# Shaping a nanobody against MOCS2A

The starting design was a nanobody set against MOCS2A from Neoheterodontei, with all three CDR loops and part of its framework in contact. Every structure and binding outcome described here came from computation rather than measurement.

Target sequence: MGELVKITVLFFAKSRELVGNKSSELEVKSDVRPTDLLQSIISKHNSLQILSGSLLLSINEDYVDINSEEIVSLKSGDTVAVIPPISGG

Starting nanobody: QVQLQESGGGSVQAGGSLRLSCVASGSSFRIYFMDWYRQAPGKQRELVAGISSRGGTIYGDFVKGRFTISRDNAKNTVYLQMDSLKPEDTAVYYCAARVLTPDNDIPLYWGHGTQVTVSS

Predicted complex (target, then binder):
Amino acid sequence: MGELVKITVLFFAKSRELVGNKSSELEVKSDVRPTDLLQSIISKHNSLQILSGSLLLSINEDYVDINSEEIVSLKSGDTVAVIPPISGG
Amino acid sequence: QVQLQESGGGSVQAGGSLRLSCVASGSSFRIYFMDWYRQAPGKQRELVAGISSRGGTIYGDFVKGRFTISRDNAKNTVYLQMDSLKPEDTAVYYCAARVLTPDNDIPLYWGHGTQVTVSS
């Protein structure tokens, strides 16, 4: 059984412009690879696809290596930030 | 409100090492995400490395294990250890600080930059 948790996704800079909102809510599996988490976010917010490969990710104010194969554990109420690099506008 | 000052740049031959420092003045260093960016002539600034308020680190793809970012909250300082330097690493390196909040765009503070020159 894949447990679903409700997270808040925050958008900054170019990602905020592309999504048109400062935040959104998303239900995701509680145990995910960072790359799968990012793909879930992009799937809900297709406009972010143009930044794919350059986006930075943080969970609860901690940077996460998107290329890590380690599973992250999420819980409802967690905050995930989608952060474009500053000069990667 | 926050001022950033880089140091440790200079000239080195390929294969050499440099350690950059960025000292922050102002309040609340512990909550900032601290990043290093670089800009070579004719190119846009690009992310080199970042370290979050909680210590997680990220690196630009070109780093390939050659650089290490770290922070010392007691000294309000972030470091970039650069090893195995290549001529392509020649650039002005900038320290940047930001806070990620849900309410507004990130307040972004930049240092003045420190030159790194790697000769072949």
């Amino acid at each position: 059984m894949g447990e679903l948790v409700k997270i808040t996704v925050l958008f900054f800079a170019k990602s905020r412009e592309l999504v048109g909102n400062k935040s959104s809510e998303l239900e995701v599996k509680s145990d995910v690879r960072p790359t799968d988490l990012l793909q879930s976010i992009i799937s809900k917010h297709n406009s972010l696809q143009i930044l794919s490969g350059s986006l930075l990710l943080s969970i609860n104010e901690d940077y996460v290596d998107i290329n890590s194969e380690e599973i992250v554990s999420l819980k409802s109420g967690d905050t995930v930030a989608v952060i474009p690099p500053i000069s990667g506008g | 409100q926050v001022q950033l000052q880089e140091s440790g740049g200079g000239s080195v031959q390929a294969g050499g090492s440099l350690r950059l420092s960025c000292v922050a003045s102002g309040s609340s260093f512990r909550i900032y995400f601290m990043d290093w960016y670089r800009q070579a002539p004719g190119k846009q600034r690009e992310l080199v490395a970042g370290i979050s308020s909680r210590g997680g680190t990220i690196y630009g793809d070109f780093v390939k294990g050659r650089f290490t970012i770290s922070r010392d909250n007691a000294k309000n300082t972030v470091y970039l250890q650069m090893d195995s330097l290549k001529p392509e690493d020649t650039a002005v390196y900038y320290c940047a600080a930001r806070v990620l909040t849900p309410d507004n765009d990130i307040p972004l503070y930049w240092g003045h930059g420190t030159q790194v020159t790697v000769s072949s």

Numbering runs sequentially along each chain rather than following an antibody scheme. The target's Tyr63 sat centrally, hydrogen-bonded to binder Asp35 and Arg98 and flanked by binder Phe33 and Ile58. CDR2 made hydrogen bonds along target residues 60 to 63, and CDR3 covered the target's Phe12 and Ile83. Binder Tyr37, Leu108 and Trp110 gathered around the target's Ile86.

Each variant was made from, and compared with, the best design so far, called the working design.

## The CDR2 turn and the surface around target Tyr63

With arginine in place of Ser52 and leucine in place of Gly55, the binder likely ranked far below the starting design. Ser52 had hydrogen-bonded to the target's Asp62 and the backbone of Tyr63, while Gly55 grazed Asp62. The variant had no reliable modelled position, perhaps because larger side chains crowded this close approach.

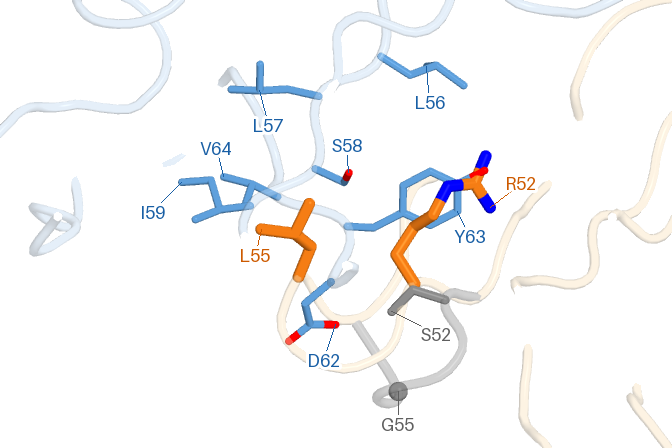
Arg52 and Leu55 overlaid on the earlier pose near target Asp62 and Tyr63, with old side chains gray, new ones orange and target residues blue. Only one of the repeated predictions is pictured each time, with dashes for its possible hydrogen bonds; a bond that most other predictions lack is treated as absent in the text.

Following substitution of leucine for Phe33 and phenylalanine for Leu100, the complex was predicted to be more stable. Leu33 kept contact with the target's Tyr63 but gave up Ser58 and Glu61. Phe100 still met target Phe12 and exchanged Ile83 for Glu61 and Ala81, while binder Ile106 took up Ile83. An aromatic ring may have filled this largely hydrophobic patch better, though neither substitution was tested alone. This became the working design.

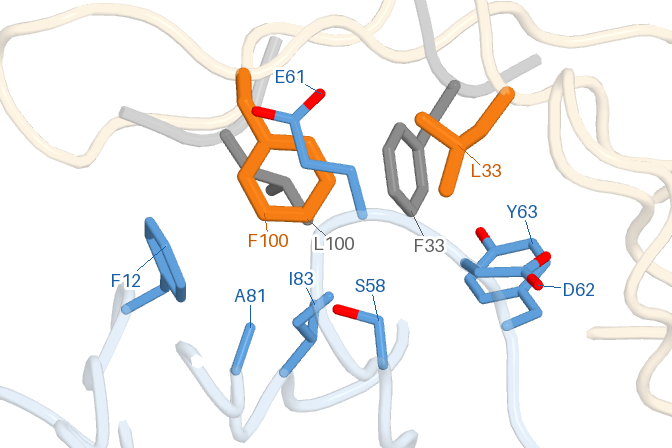
Phe100 and Leu33 among target Phe12, Glu61, Tyr63, Ala81 and Ile83.

For aspartate in place of Leu33, phenylalanine in place of Ile58 and aspartate in place of Asn104, predicted binding deteriorated sharply. No dependable pose emerged. Leu33 and Ile58 had both lain against the target's Tyr63, and Asn104's backbone had bonded to target Arg16. A negative charge at 33 may have been unwelcome near the target's acidic loop.

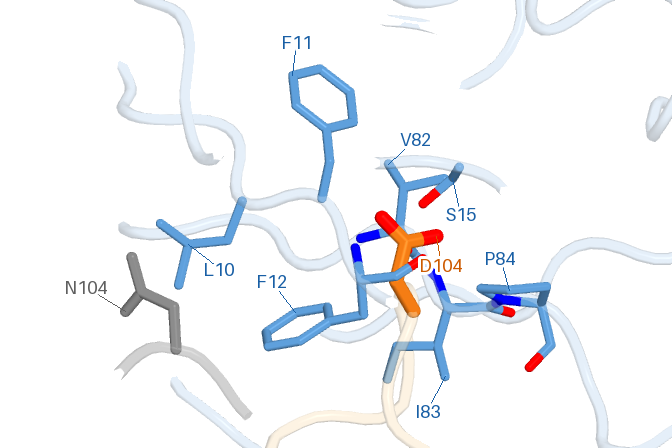
Asp104 overlaid on the earlier pose near target Phe11, Phe12 and Ser15.

Glutamine in place of Leu33, proline in place of Arg98 and tryptophan in place of Phe100 greatly reduced predicted affinity. The binder could not be placed with confidence. Proline could not supply Arg98's hydrogen bond to the target's Tyr63, and tryptophan may have been too large beside target Phe12.

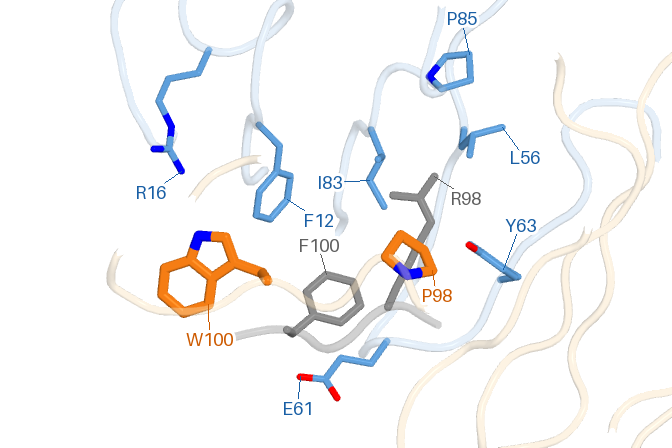
Trp100 and Pro98 overlaid on the earlier pose near target Phe12, Tyr63 and Ile83.

Tryptophans in place of Ile51 and Gly56, with leucine in place of Asn104, were expected to weaken binding severely. Again the pose was uncertain. Ile51 had only brushed the target's Tyr63, but the backbones of Gly56 and Asn104 had bonded to target Asp62 and Arg16. Bulky rings could have distorted CDR2.

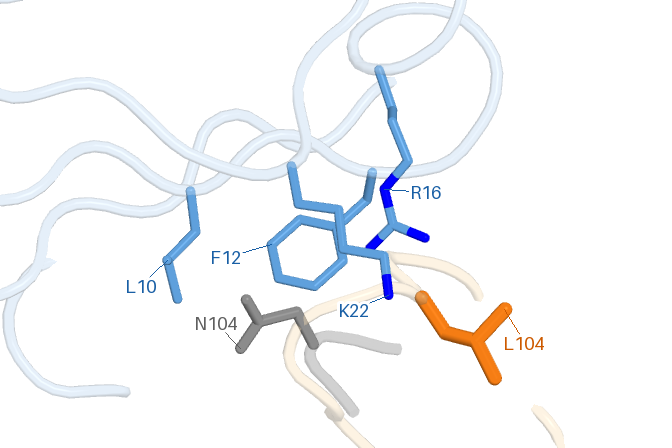
Leu104 overlaid on the earlier pose near target Phe12, Arg16 and Lys22.

## Target Ser58 and the edges of the interface

Carrying tyrosine in place of Leu33 and aspartate in place of Pro102, the binder was predicted to attach less firmly. Tyr33 added hydrogen bonds to the target's Ser58 and the backbone of Glu61, and Asp102's backbone reached target Lys22, where proline had made no lasting contact. However, binder Arg98 lost its bond to target Tyr63, and Phe100 left target Glu61 and Ala81. These mixed changes did not clearly explain the decline.

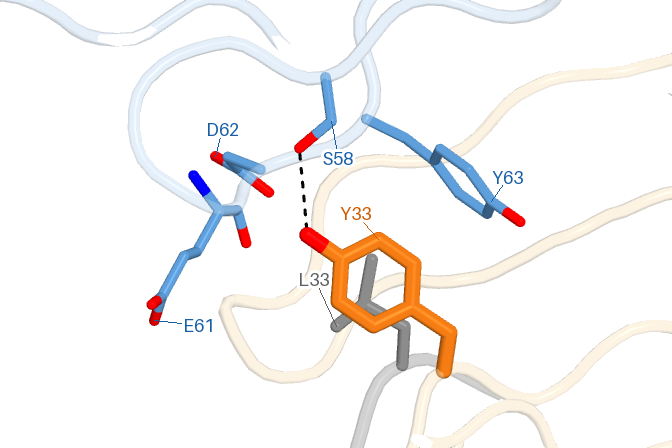
Tyr33 beside target Ser58, Glu61 and Tyr63.

With glycine in place of Arg54 and threonine in place of Leu108, the binder likely ranked far below the working design. Gly54 exchanged packing on the target's Asp62 for a backbone bond with Glu61, and Thr108 sat closer to target Ile86. Elsewhere, Arg98 released target Tyr63, and Phe100 left target Phe12 and Ala81. Losing that aromatic pairing may have outweighed the gains, which included a salt bridge from binder Arg30 to target Glu61.

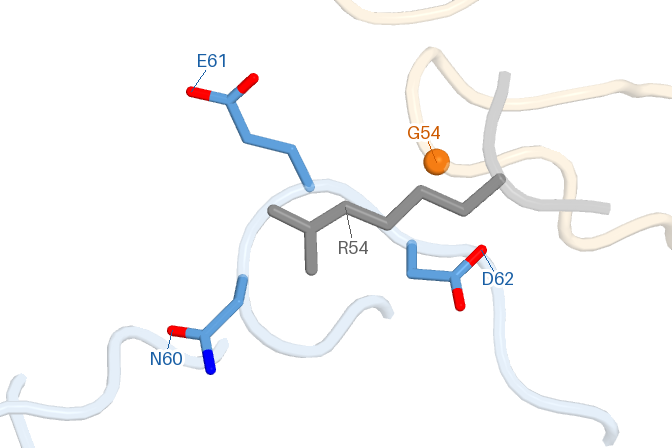
Gly54 beside target Asn60, Glu61 and Asp62.

Following substitution of glutamate for Asp35, valine for Ile58 and leucine for Tyr59, the modelled complex was much less stable, with no trustworthy pose. Tyr59 had been peripheral, but Asp35 had bonded to the target's Tyr63, and Ile58 had spanned target Leu56, Tyr63 and Asp65. Lengthening one and shortening the other may have spoiled the fit.

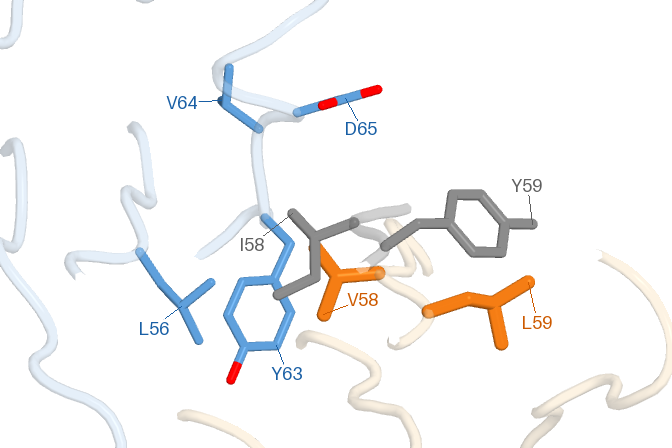
Val58 and Leu59 near target Leu56, Tyr63 and Asp65.

For phenylalanine in place of Ile51, proline in place of Ile106 and alanine in place of Leu108, computed binding deteriorated greatly. Position 51 stayed marginal and Ala108 settled against the target's Ile86. Ile106 had covered target Phe12 and Ile83, whereas proline only skimmed Phe12, a plausible cost. Arg98 also lost its bond to target Tyr63.

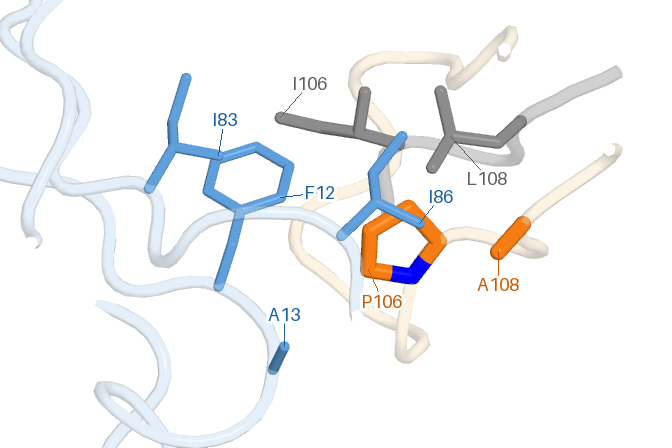
Pro106 and Ala108 near target Phe12, Ile83 and Ile86.

## The target's acidic loop and its neighbors

Serines in place of Gly50 and Gly55, with asparagine in place of Gly56, strongly reduced predicted affinity and left the pose unresolved. These glycines had lain beside the target's Asp62 and Tyr63. Glycine permits close approaches and unusual backbone angles, so even modest side chains may have been disruptive.

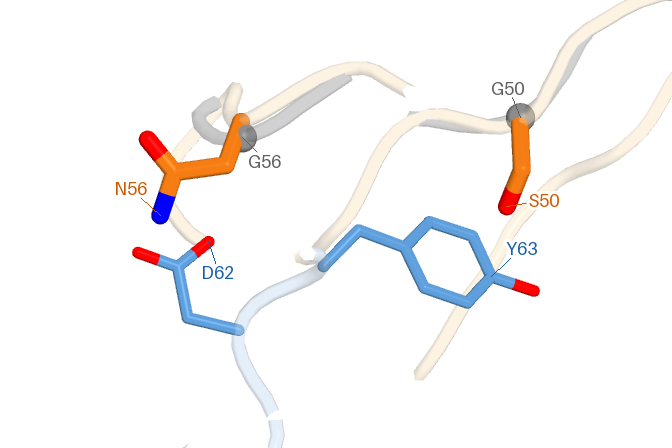
Asn56 and Ser50 overlaid on the earlier pose near target Asp62 and Tyr63.

Lysine in place of Ser52, tyrosine in place of Arg54 and asparagine in place of Gly56 were expected to weaken binding drastically. All three original residues had contacted the target's Asp62, and no convincing pose remained. Lysine offered a complementary charge, but probably could not fit where serine had.

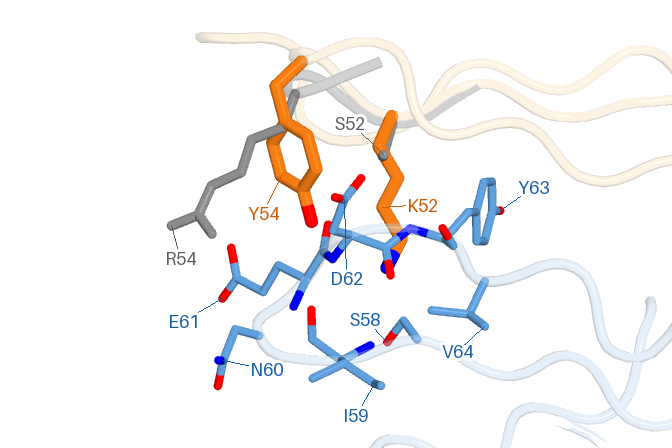
Tyr54 and Lys52 overlaid on the earlier pose near target Glu61, Asp62 and Tyr63.

Carrying tyrosine in place of Leu33, isoleucine in place of Pro107 and threonine in place of Leu108, the binder was predicted to attach more firmly. Tyr33 bonded to the target's Ser58 and spread across Glu61, Tyr63 and Ile83. Thr108 packed against target Ile86, while position 107 still made no stable contact. Binder Ser52 and Arg54 gained bonds to the backbone of target Glu61.

Arg98 again lost its bond to target Tyr63, so that bond was apparently dispensable. Tyr33 and Thr108 had each appeared in a poorer variant, suggesting that their value depended on the accompanying substitutions. This became the working design.

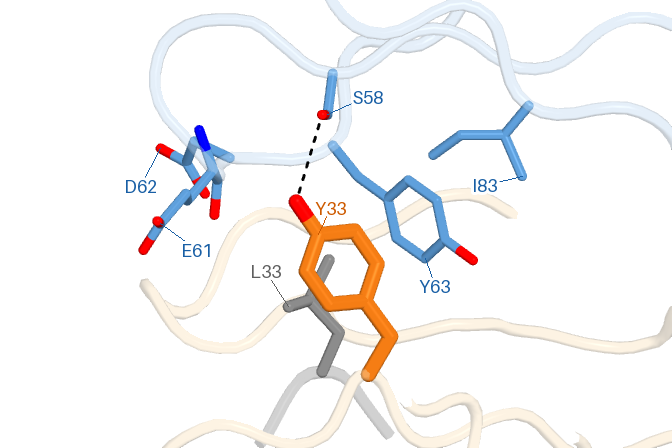
Tyr33 among target Ser58, Glu61, Tyr63 and Ile83.

With glycine in place of Ser52 and tyrosine in place of Phe100, the binder likely ranked below the working design. Gly52 lost serine's hydrogen bonds to target residues 61 to 63, although neighboring binder backbone gained bonds to target Asp62. Tyr100 kept target Phe12 but traded Ile83 for Glu61, and binder Asp103 lost its salt bridge to target Lys22. Either substitution could have been responsible.

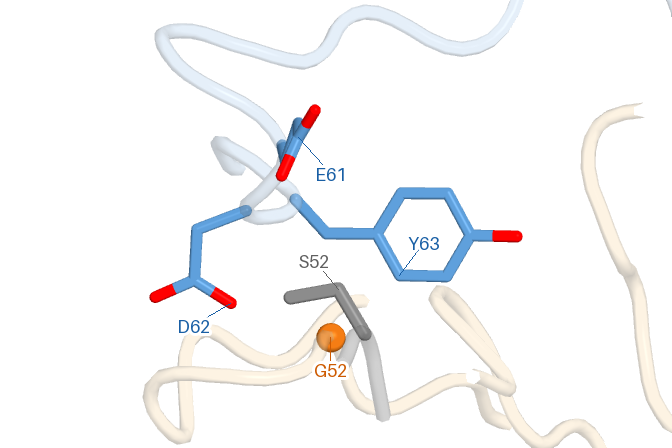
Gly52 beside target Glu61, Asp62 and Tyr63.

## CDR3 and the contacts with target Tyr63 and Ile86

Following substitution of asparagine for Thr101 and arginine for Thr108, the complex was predicted to be far less stable. Position 101 remained marginal, and Arg108 still met the target's Ile86. The losses lay elsewhere: binder Tyr33 left target Ile83, and Arg54 and Asp103 lost backbone bonds to target Glu61 and Arg16. Local contacts did not explain so large a drop.

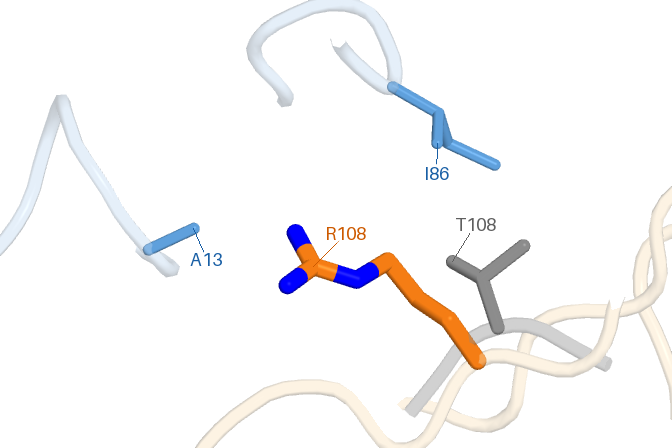
Arg108 near target Ala13 and Ile86.

For tyrosine in place of Asp35, methionine in place of Ser52 and arginine in place of Ile58, predicted binding deteriorated steeply. Tyr35 met the target's Ile86 instead of bonding to Tyr63, Met52 packed without serine's hydrogen bonds, and Arg58 merely grazed target Leu56. Binder Tyr33 also lost target Ser58. Much of the support around target Tyr63 was gone, which probably accounted for the decline.

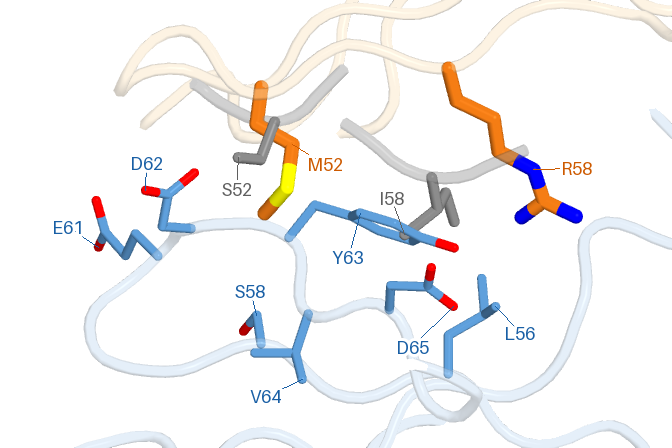
Met52 and Arg58 near target Leu56, Asp62 and Tyr63.

Asparagine in place of Asp35, with isoleucines in place of Ser53 and Phe100, greatly reduced computed affinity. Asn35 preserved the bond to the target's Tyr63, and position 53 still only brushed target Glu61. Ile100 kept target Phe12 but lost Ile83, while binder Tyr33 and Arg54 lost contacts with target Glu61. Reduced hydrophobic coverage and a weaker, uncharged partner for Tyr63 were both possible causes.

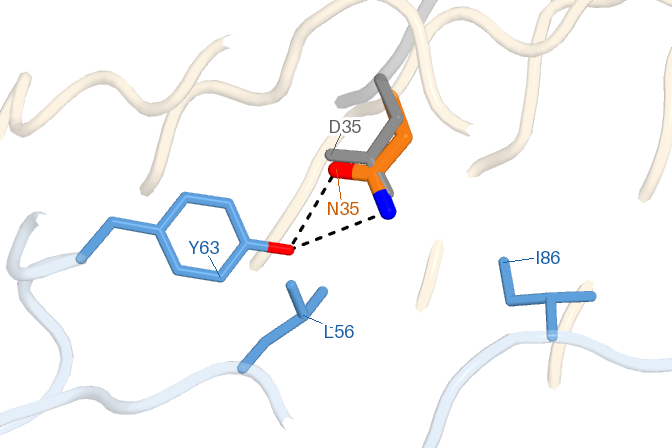
Asn35 near target Leu56, Tyr63 and Ile86.

Glycine in place of Arg54, aspartate in place of Pro102 and asparagine in place of Thr108 were expected to improve binding. Gly54 gave up side-chain packing but kept the backbone bond with the target's Glu61. Binder Ser53 and Gly55 gained bonds to target Glu61 and Asp62 respectively, while Ser52 lost its bond to Asp62. Asp102 only grazed target Lys22, and Asn108 stayed on target Ile86.

The CDR2 turn may have settled more snugly, but Gly54 and Asp102 had each featured in a poorer variant, so the credit belonged to the combination. This became the working design.

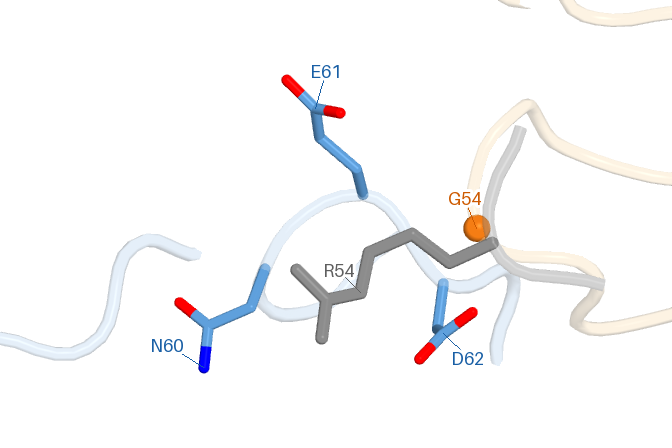
Gly54 alongside target Asn60, Glu61 and Asp62.

Carrying alanine in place of Gly50 and aspartate in place of Arg98, the binder was predicted to attach far less firmly, without a credible pose. Arg98 had by now bonded to the backbone of the target's Pro84 and lain against Ile86. Aspartate lacked that reach and hydrogen-bond donor, and alanine may have crowded target Tyr63.

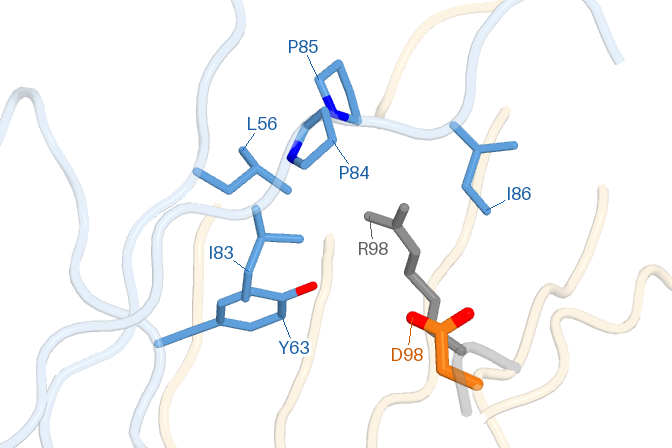
Asp98 overlaid on the earlier pose near target Tyr63, Pro84 and Ile86.

## What the MOCS2A surface favored

The best design carried Tyr33, Gly54, Phe100, Asp102, Ile107 and Asn108. Its interface was confidently modelled, and its predicted binding was far better than at the start.

Its sequence: QVQLQESGGGSVQAGGSLRLSCVASGSSFRIYYMDWYRQAPGKQRELVAGISSGGGTIYGDFVKGRFTISRDNAKNTVYLQMDSLKPEDTAVYYCAARVFTDDNDIINYWGHGTQVTVSS

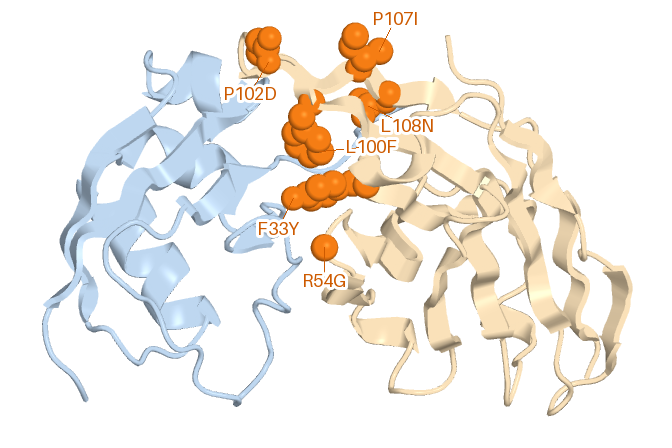
The whole final complex, with the target pale blue, the binder pale orange and side chains that differ from the start as orange spheres.

Substitutions always came in groups, so preferences at single positions remained inferences. Around the target's Tyr63, the predictions favored a short hydrogen-bond acceptor at binder position 35, hydrophobic isoleucine at 58 and, in the right company, tyrosine at 33 reaching target Ser58. Along target Glu61 and Asp62, they favored a compact CDR2 of serines and glycines that bonded largely through backbone atoms.

The target's Phe12 suited hydrophobic cover from binder Phe100 and Ile106, while nearby target Arg16 and Lys22 paired with binder Asp105 and Asp103, and Asn104 bonded to the target backbone. Target Ile86 was enclosed by binder Tyr37, Arg98, Trp110 and a modest polar residue at 108.

The predictions argued against adding side chains at binder Gly50, Gly55 or Gly56, replacing Ser52, Asp35 or Arg98, and thinning the cover over target Phe12. Long positive side chains in CDR2 brought no predicted gain despite the acidic loop opposite, where close fit appeared to matter more than charge.